# Editing a minibinder against a gliding motility protein

The target was a gliding motility protein from Bacteroidota, or possibly one domain of it.

Target sequence: MKRWFTLLTFVSATFLAGAQKITSNNPVNNDADAKKILDAVSAKFKTYKTPQASFTYVIENAQGKALSTKKGTVTMKGTKYRVTIPGMEIFSDGKTSWNLDKSANEVTVKDVDGSGAEMTPQKLFTNFYDKDFLYKLNGEKKVGSKTIQEIELTPNNKTRPYHKVYVWVDKASSTIYSAKILEKSGNRYSYTINTFKPAASVADADFVFDKKKYPGVEVVDLR

Starting minibinder, 93 residues: MKIKPNIPASAYNVGNYMVYTVAKDENLIIKIKRKGGKAEDMDELTIPLSELLKGDVTIPDGYFPKTDKHFRIEVLSEDKDGTLSALAETFEL

A model of the two together, with the target as the first chain:
Amino acid sequence: MKRWFTLLTFVSATFLAGAQKITSNNPVNNDADAKKILDAVSAKFKTYKTPQASFTYVIENAQGKALSTKKGTVTMKGTKYRVTIPGMEIFSDGKTSWNLDKSANEVTVKDVDGSGAEMTPQKLFTNFYDKDFLYKLNGEKKVGSKTIQEIELTPNNKTRPYHKVYVWVDKASSTIYSAKILEKSGNRYSYTINTFKPAASVADADFVFDKKKYPGVEVVDLR
Amino acid sequence: MKIKPNIPASAYNVGNYMVYTVAKDENLIIKIKRKGGKAEDMDELTIPLSELLKGDVTIPDGYFPKTDKHFRIEVLSEDKDGTLSALAETFEL
Repeated sequence: MKRWFTLLTFVSATFLAGAQKITSNNPVNNDADAKKILDAVSAKFKTYKTPQASFTYVIENAQGKALSTKKGTVTMKGTKYRVTIPGMEIFSDGKTSWNLDKSANEVTVKDVDGSGAEMTPQKLFTNFYDKDFLYKLNGEKKVGSKTIQEIELTPNNKTRPYHKVYVWVDKASSTIYSAKILEKSGNRYSYTINTFKPAASVADADFVFDKKKYPGVEVVDLR
Repeated sequence: MKIKPNIPASAYNVGNYMVYTVAKDENLIIKIKRKGGKAEDMDELTIPLSELLKGDVTIPDGYFPKTDKHFRIEVLSEDKDGTLSALAETFEL
């Protein structure tokens, strides 16, 4: 139970540290423990040639109400990737991306580029954090038999459409357990990894949109 | 100083329309079509990024259909040290 006497003792300890002023211009306060964890995840991911994961994807509104819950897969090979969620498929061969929206019956085609706004699956697992985020280790918790580390990432660029990213890491394996993205609009996007295959059987054609497989689709080419 | 639009995803649902945004050749290109419509029938507006920096860009009346949705386009500037400053622009359709 917290009492005024306990709060005064805690404040007094903080006040003694307050005789040593931390400068107001401390530019970036990245957590070294968080960096070690993220670097280990990146290093582990880079050993995989054709990683494939299944995941649960949840969209929530700002009040925390689940608007949509879907399962999907992501498959990667070098810079190539394919994401499959009900109603949507995203293809990329590393130079071009195709976003198939089945409800709109259209595919949007664009160059994969350094506009800086696009986050690829590979970037989430490798080096997105190093220059572009302030990251902090918030702690650990047990989930079943796993110890899960929570990392909070705040984008340095305040013009991003999101203001916060959380990444949960399985400590024993240095692999992503789940991630959550908090949009400025209030929507929240959660991804939980259900299964992981370090070496999926894939062909380069699996990462390219083939219009013949989608008759009647409208092609919106933004290149 | 480089100017890069920070536009999330190239396609948005806005009522009965799809709105597309792309940065290309120092321009912001905004395209819009009805859902289920053909890409060749899209309305398109090209805005030079230099005009966005001046803050005097006006979308012509009736150029885009009215919608009950709002979206926002933000233009970024980057200084010599890589520090980004937002030059926020708000467009109402």

The site combined strands and loops. The target's strands presented the acidic E106 and E218 and the nonpolar V220, while its loops supplied L222, R223 and T159. All structures here were computed, and every effect on binding came from a calculation rather than an experiment.

Each step edited the running best and was compared with it. Residues below belong to the binder unless marked as the target's.

## The target's strands and N-terminal segment

Step 1 was Y20->N + K24->W. In the binder's second strand, Y20 hydrogen-bonded to target E106 and lay against target V220 and L222, while K24 rested on target R223 and bonded to its backbone. The variant ranked far worse. It could not be placed reliably, perhaps because asparagine cannot cover nonpolar side chains as a ring does, though the bulky tryptophan may also have interfered.

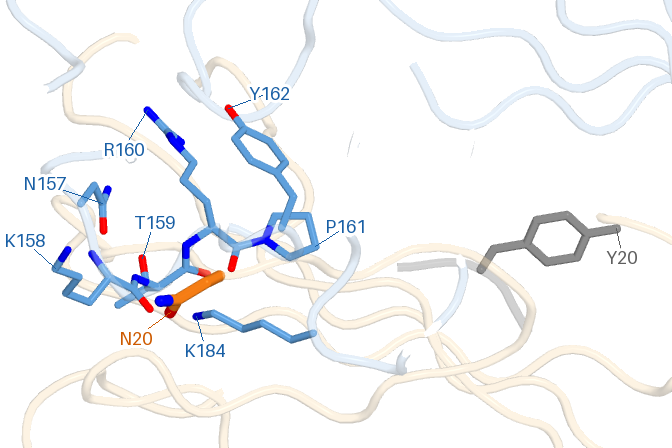
Y20->N laid onto the earlier pose, with the old side chain gray, the new one orange, and target residues N157 to Y162 and K184 blue. Each close-up shows one of several predicted models, with close polar atoms joined by dashes; the text goes by what most predictions agree on, which may be fewer bonds.

Step 2 tried M18->L + A39->S. M18 grazed target E106, and the loop residue A39 touched target V220 while its backbone hydrogen-bonded to target E218. The predicted effect was strongly negative, and no dependable binding arrangement emerged. A hydroxyl may have been unwelcome beside the target's valine, but the two edits were not separated.

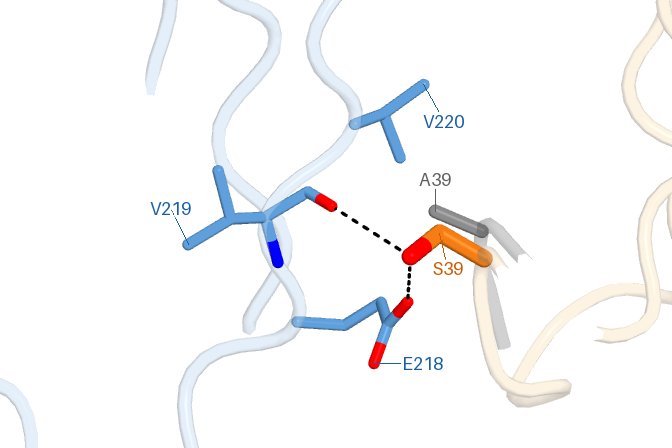
A39->S beside target E218, V219 and V220.

Step 3, I29->T + E89->L, changed residues in strands 3 and 8 that had no consistent contact with the target. This design ranked better, and both edits were carried forward. The binder adopted a different pose, with L89 against target L7. Replacing a charge with a nonpolar side chain plausibly suited the target's hydrophobic N-terminal segment, although T29, still out of contact, could have acted indirectly.

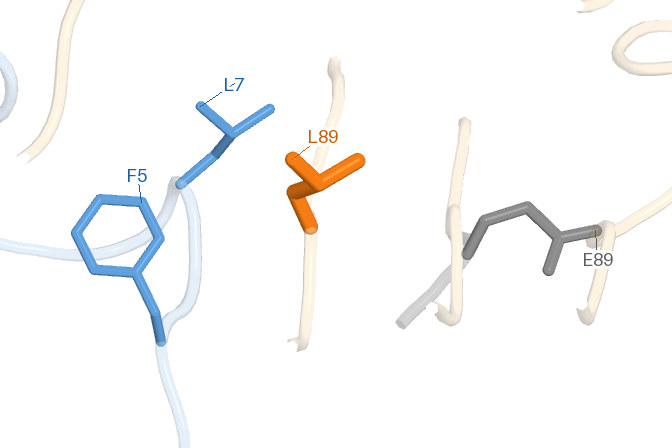
E89->L near target F5 and L7, with the old binder laid onto the new pose.

Step 4 made N6->H + Y20->F. N6, in a loop, lightly touched target S115 and A117, and Y20 still spanned target E106, V220 and L222. The pair was predicted to weaken binding greatly and left the pose uncertain. Phenylalanine lacks the hydroxyl that had bonded to the target's glutamate, but the larger histidine could equally have been responsible.

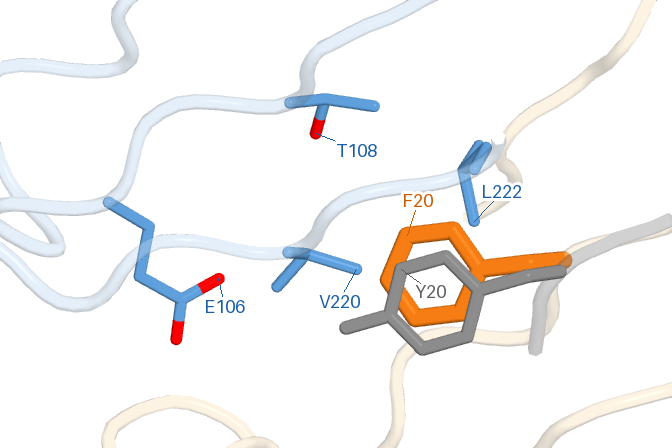
Y20->F with target E106, T108, V220 and L222.

Step 5 was Y20->E + K24->W. Y20 had the same partners, whereas K24 by now only brushed target R223. The edits were predicted to be highly damaging, and the complex could not be modelled with confidence. Glutamate probably fitted poorly because it removed the ring and brought a negative charge near target E106.

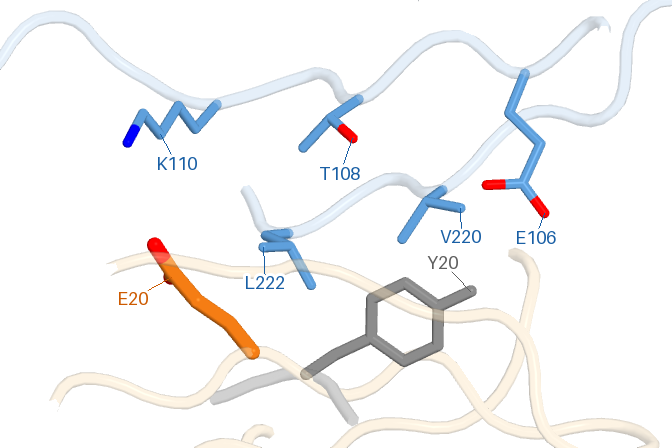
Y20->E with target E106, T108, K110, V220 and L222.

Step 6 combined K33->M + A39->K + L89->H. K33, in strand 3, formed a salt bridge with target E106, A39 sat against target E218 and V220, and L89 met target L7. The variant ranked far worse, with no reliable placement. Methionine cannot form that salt bridge, and the other edits made nonpolar contact residues polar, so any of the three could have contributed.

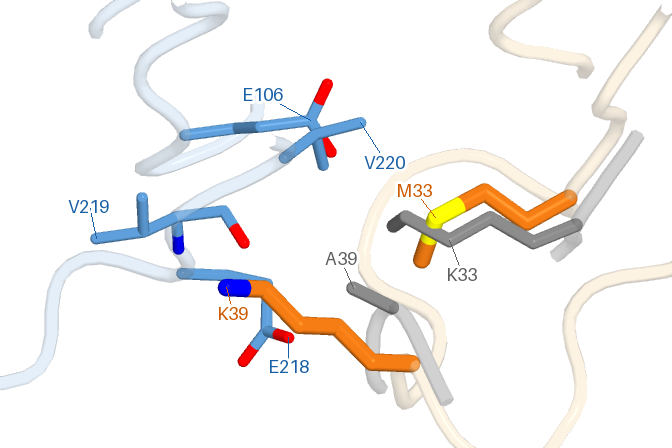
A39->K and K33->M laid onto the earlier pose, with target E106, E218, V219 and V220.

Step 7 introduced G37->K + L89->W. The loop residue G37 was in marginal contact with target E218, and L89 leaned on target L7. The predicted effect was negative. In a shifted pose, K37 gained no salt bridge with target E218, and W89 merely skimmed target F5. The large indole may have been unable to sit where leucine had.

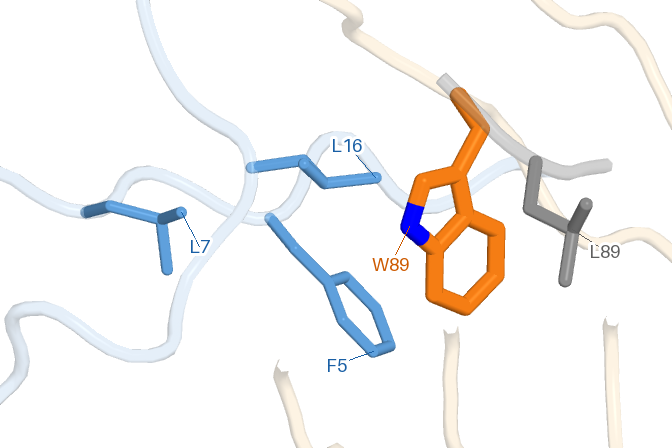
L89->W near target F5, L7 and L16.

Step 8 was Y12->K + T46->S + F91->Y. Y12, in strand 1, lay on target L7, T46 had no lasting contact, and F91 shared a backbone hydrogen bond with target F5. These edits were predicted to strengthen binding greatly, and all three entered the running best.

K12 only grazed target T6, and neither S46 nor Y91 held a steady contact. However, the pose shifted so that D56 formed a salt bridge with target K158, the S77 backbone bonded to the same lysine, and E78 bonded to that lysine's backbone. Loosening the hold on the target's N-terminal segment may have let the binder settle against this loop, though no single edit could be credited.

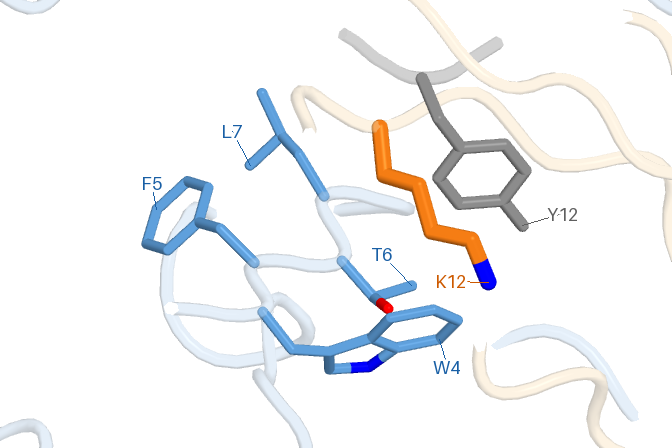
Y12->K near target W4, F5, T6 and L7.

## The target's K158 loop and the strand contacts

Step 9 tried K12->T + Y20->F + E78->H. K12 brushed target T6, and Y20 bonded to target E106 while covering target T108, V220 and L222. E78, in strand 7, touched target N157 and bonded to the backbone of target K158. The design ranked far worse. In a different pose, F20 kept the ring contacts without the hydrogen bond, T12 had no steady partner, and H78 scarcely reached target T159. The loss of polar contacts in two regions was a plausible cause.

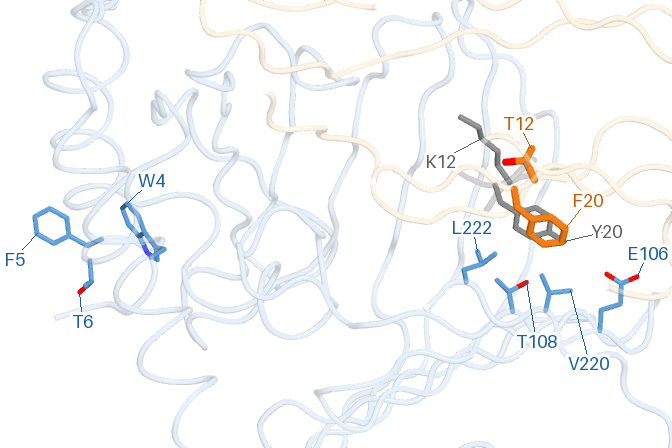
Y20->F and K12->T, with target W4, F5, T6, E106, T108, V220 and L222.

Step 10, Y20->S + D56->W, replaced the ring lying over target T108, V220 and L222 and the loop aspartate paired with target K158. The predicted effect was strongly negative, and no trustworthy pose was found. Serine was probably too small to cover the patch, and tryptophan offered the lysine no opposite charge.

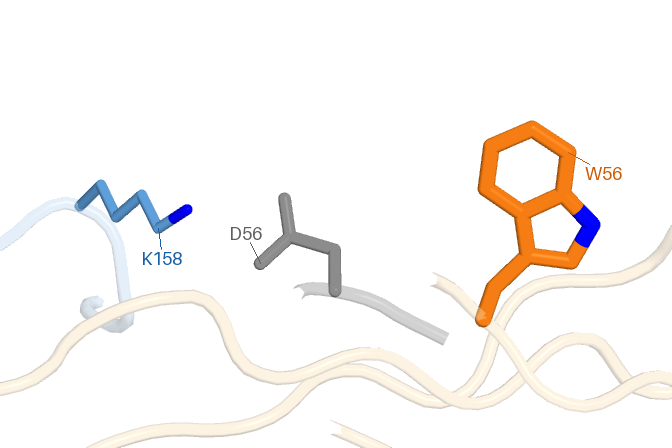
D56->W laid onto the earlier pose, beside target K158.

Step 11 made A9->P + L89->E + E92->P. The loop residue A9 nestled against target K110 and L222, with a backbone hydrogen bond to the lysine. L89 now touched target W4, and E92 had no regular partner. The combination was predicted to be severely damaging and left the binder's position unresolved. Proline restricts the backbone and lacks an amide hydrogen, so it may have distorted the loop or strand 8, while E89 put a charge at a nonpolar contact.

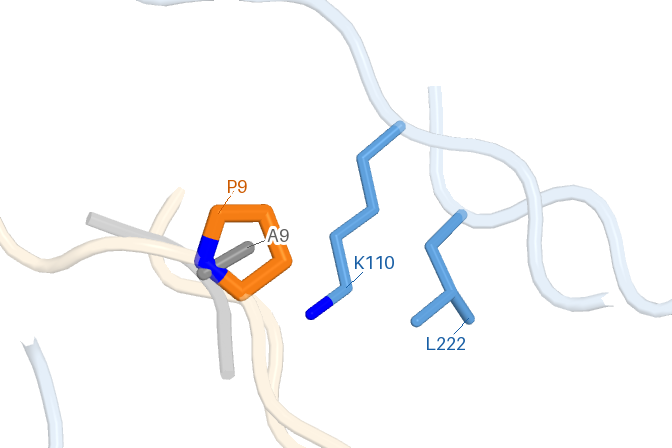
A9->P beside target K110 and L222.

Step 12 was Y20->F + A39->L. Both old residues touched target V220, with Y20 also bonding to target E106 and the A39 backbone to target E218. This variant ranked far worse and could not be positioned reliably. Leucine may have been too long for the space at position 39, but its effect could not be separated from that of the missing hydroxyl.

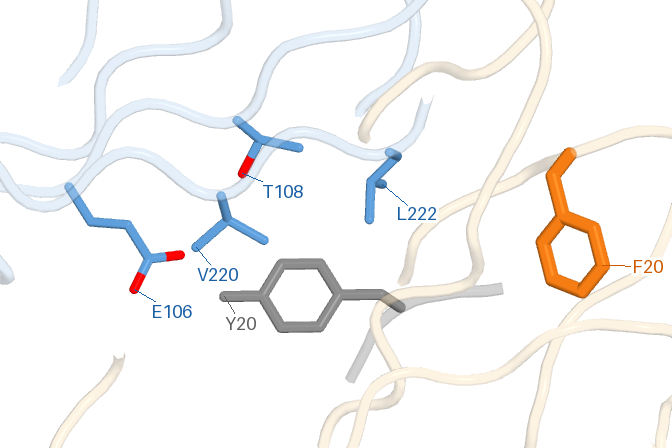
Y20->F laid onto the earlier pose, with target E106, T108, V220 and L222.

Step 13 paired G37->A + T90->L. G37 just reached target E218, and T90, in strand 8, made no persistent contact. The edits were predicted to weaken binding sharply, with no convincing pose. The contacts did not explain this result, although the loop may have needed a backbone conformation that glycine adopts more easily.

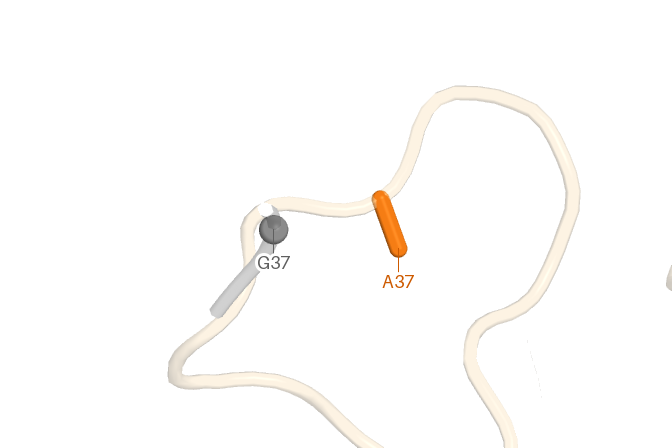
G37->A laid onto the earlier pose, with no target residue close enough to be drawn.

Step 14 introduced M18->D + K33->N. M18 lay at the fringe of target D101 and E106, and K33 was salt-bridged to the latter. The predicted effect was large and negative, and the binding geometry was uncertain. Removing a positive charge while adding a negative one probably made this face a poor match for the two acidic residues.

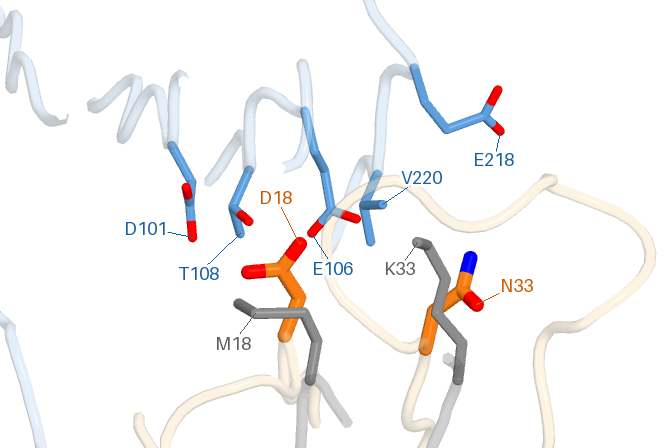
K33->N and M18->D laid onto the earlier pose, with target D101, E106, T108, E218 and V220.

## The target's T159 region and the binder's loops

Step 15 was E78->F + L87->E + E92->H. E78 engaged target N157 and K158, L87 in strand 8 rested on target T159 and P161, and E92 had no steady partner. The design ranked far worse. None of the new residues held a contact, and the shifted pose lost the N6 hydrogen bond to target S115, the P8 contact with target E118 and the D56 salt bridge. Reversing the polar and nonpolar character of positions 78 and 87 likely spoiled the match to the target's loop.

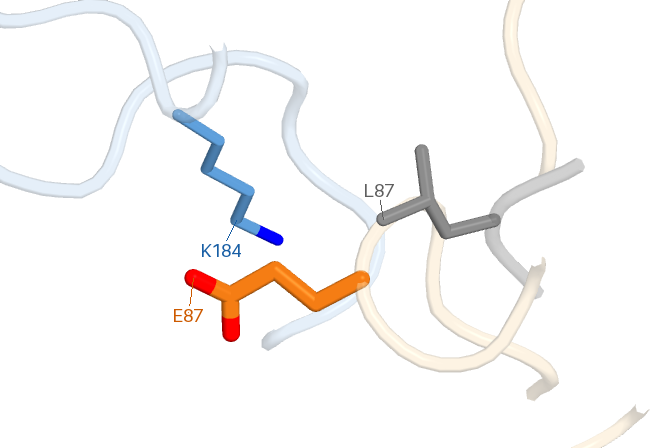
L87->E near target K184, with the old binder laid onto the new pose.

Step 16 tried A9->Y + S77->Q. A9 touched target K110 and L222, and the backbones of A9 and S77 bonded to target K110 and K158, respectively. The pair was predicted to be very damaging. Y9 touched the same residues and hydrogen-bonded to target T108, Q77 met target T159, and D79 gained a bond to target N157. Yet both backbone bonds disappeared, along with the N6, P8 and D56 contacts also lost in step 15. The larger side chains seemed to have gained local contacts by displacing the binder.

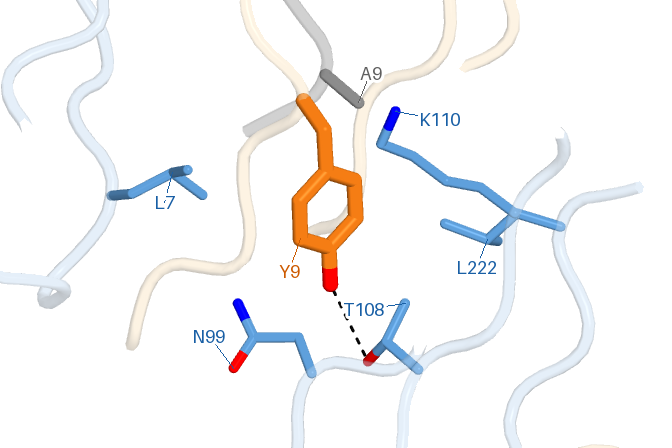
A9->Y with target L7, N99, T108, K110 and L222, the old binder laid onto the new pose.

Step 17 made Y20->N + S85->D. Y20 contacted target E106, T108, V220 and L222, and S85 sat against target T159. The variant ranked far worse, with no dependable model of the complex. Loss of the ring was again a likely factor, possibly compounded by the cost of burying an aspartate against the target's loop.

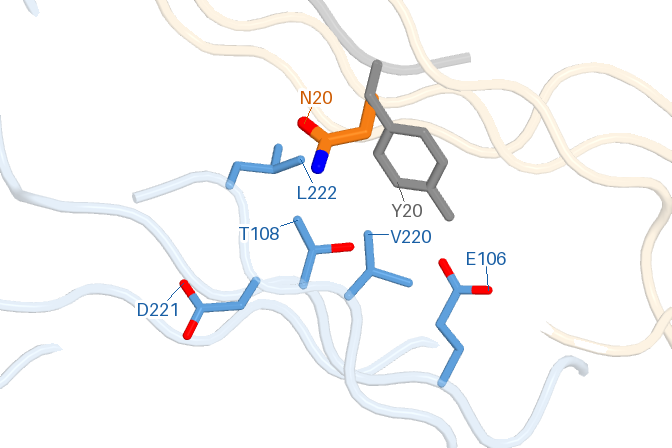
Y20->N laid onto the earlier pose, with target E106, T108, V220, D221 and L222.

Step 18 was A39->V + G62->V. A39 touched target V220 and bonded through its backbone to target E218, while G62, in strand 6, had no stable contact. The edits were predicted to be advantageous, and both were kept.

V39 preserved the backbone bond and lay against both target E218 and V220, while V62 remained out of contact. As the pose shifted, K12 gained a salt bridge with target E183, the G36 backbone bonded to target E106, and S85 bonded to target T159. Y20 lost its hydrogen bond to target E106, so that bond was dispensable in this pose. Compact, nonpolar valine may have fitted position 39 better than serine, lysine or leucine, although V62 could also have helped by favoring strand structure.

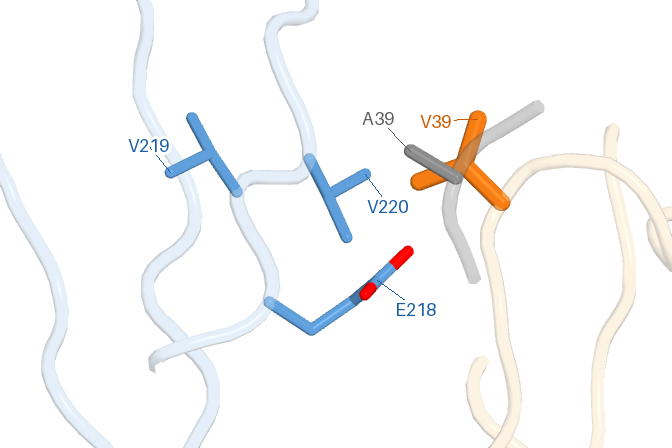
A39->V beside target E218, V219 and V220.

## The interface as a whole

The best design overall came from step 18 and carried Y12->K + I29->T + A39->V + T46->S + G62->V + E89->L + F91->Y. It ranked far better than the starting design, and its interface was predicted with confidence.

Final sequence: MKIKPNIPASAKNVGNYMVYTVAKDENLTIKIKRKGGKVEDMDELSIPLSELLKGDVTIPDVYFPKTDKHFRIEVLSEDKDGTLSALALTYEL

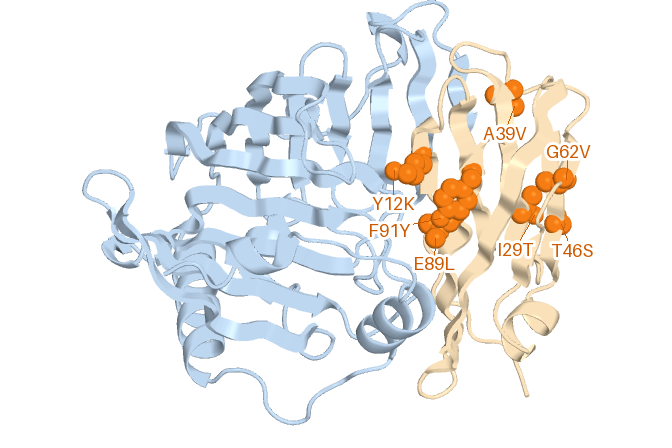
The whole final complex, with the target pale blue, the binder pale orange, and side chains that differ from the start as orange spheres.

Because every step combined edits, the preferences of single positions remained inferences. The predictions favored a nonpolar cover over target V220 and L222, supplied by Y20, V22, V39, M42 and a small residue at position 9. Around it they favored complementary charges: K33 for target E106, D56 for target K158 and K12 for target E183. The target's loop from N157 to P161 was matched by hydrogen bonds from S77, E78 and S85 and by the nonpolar L87. Further contacts came from N6 and P8 along target D113 to A117, and from L89, which ended against target K184.

The predictions disfavored every variant that replaced Y20, even with phenylalanine, as well as those that removed the charge at 33 or 56, put a ring at 78, made 87 acidic or replaced G37. Proline or tyrosine at 9 and polar or long side chains at 39 also appeared only in designs that ranked far worse. Overall, they favored tyrosine and compact nonpolar residues over the target's hydrophobic patch, surrounded by matched charges and backbone hydrogen bonds.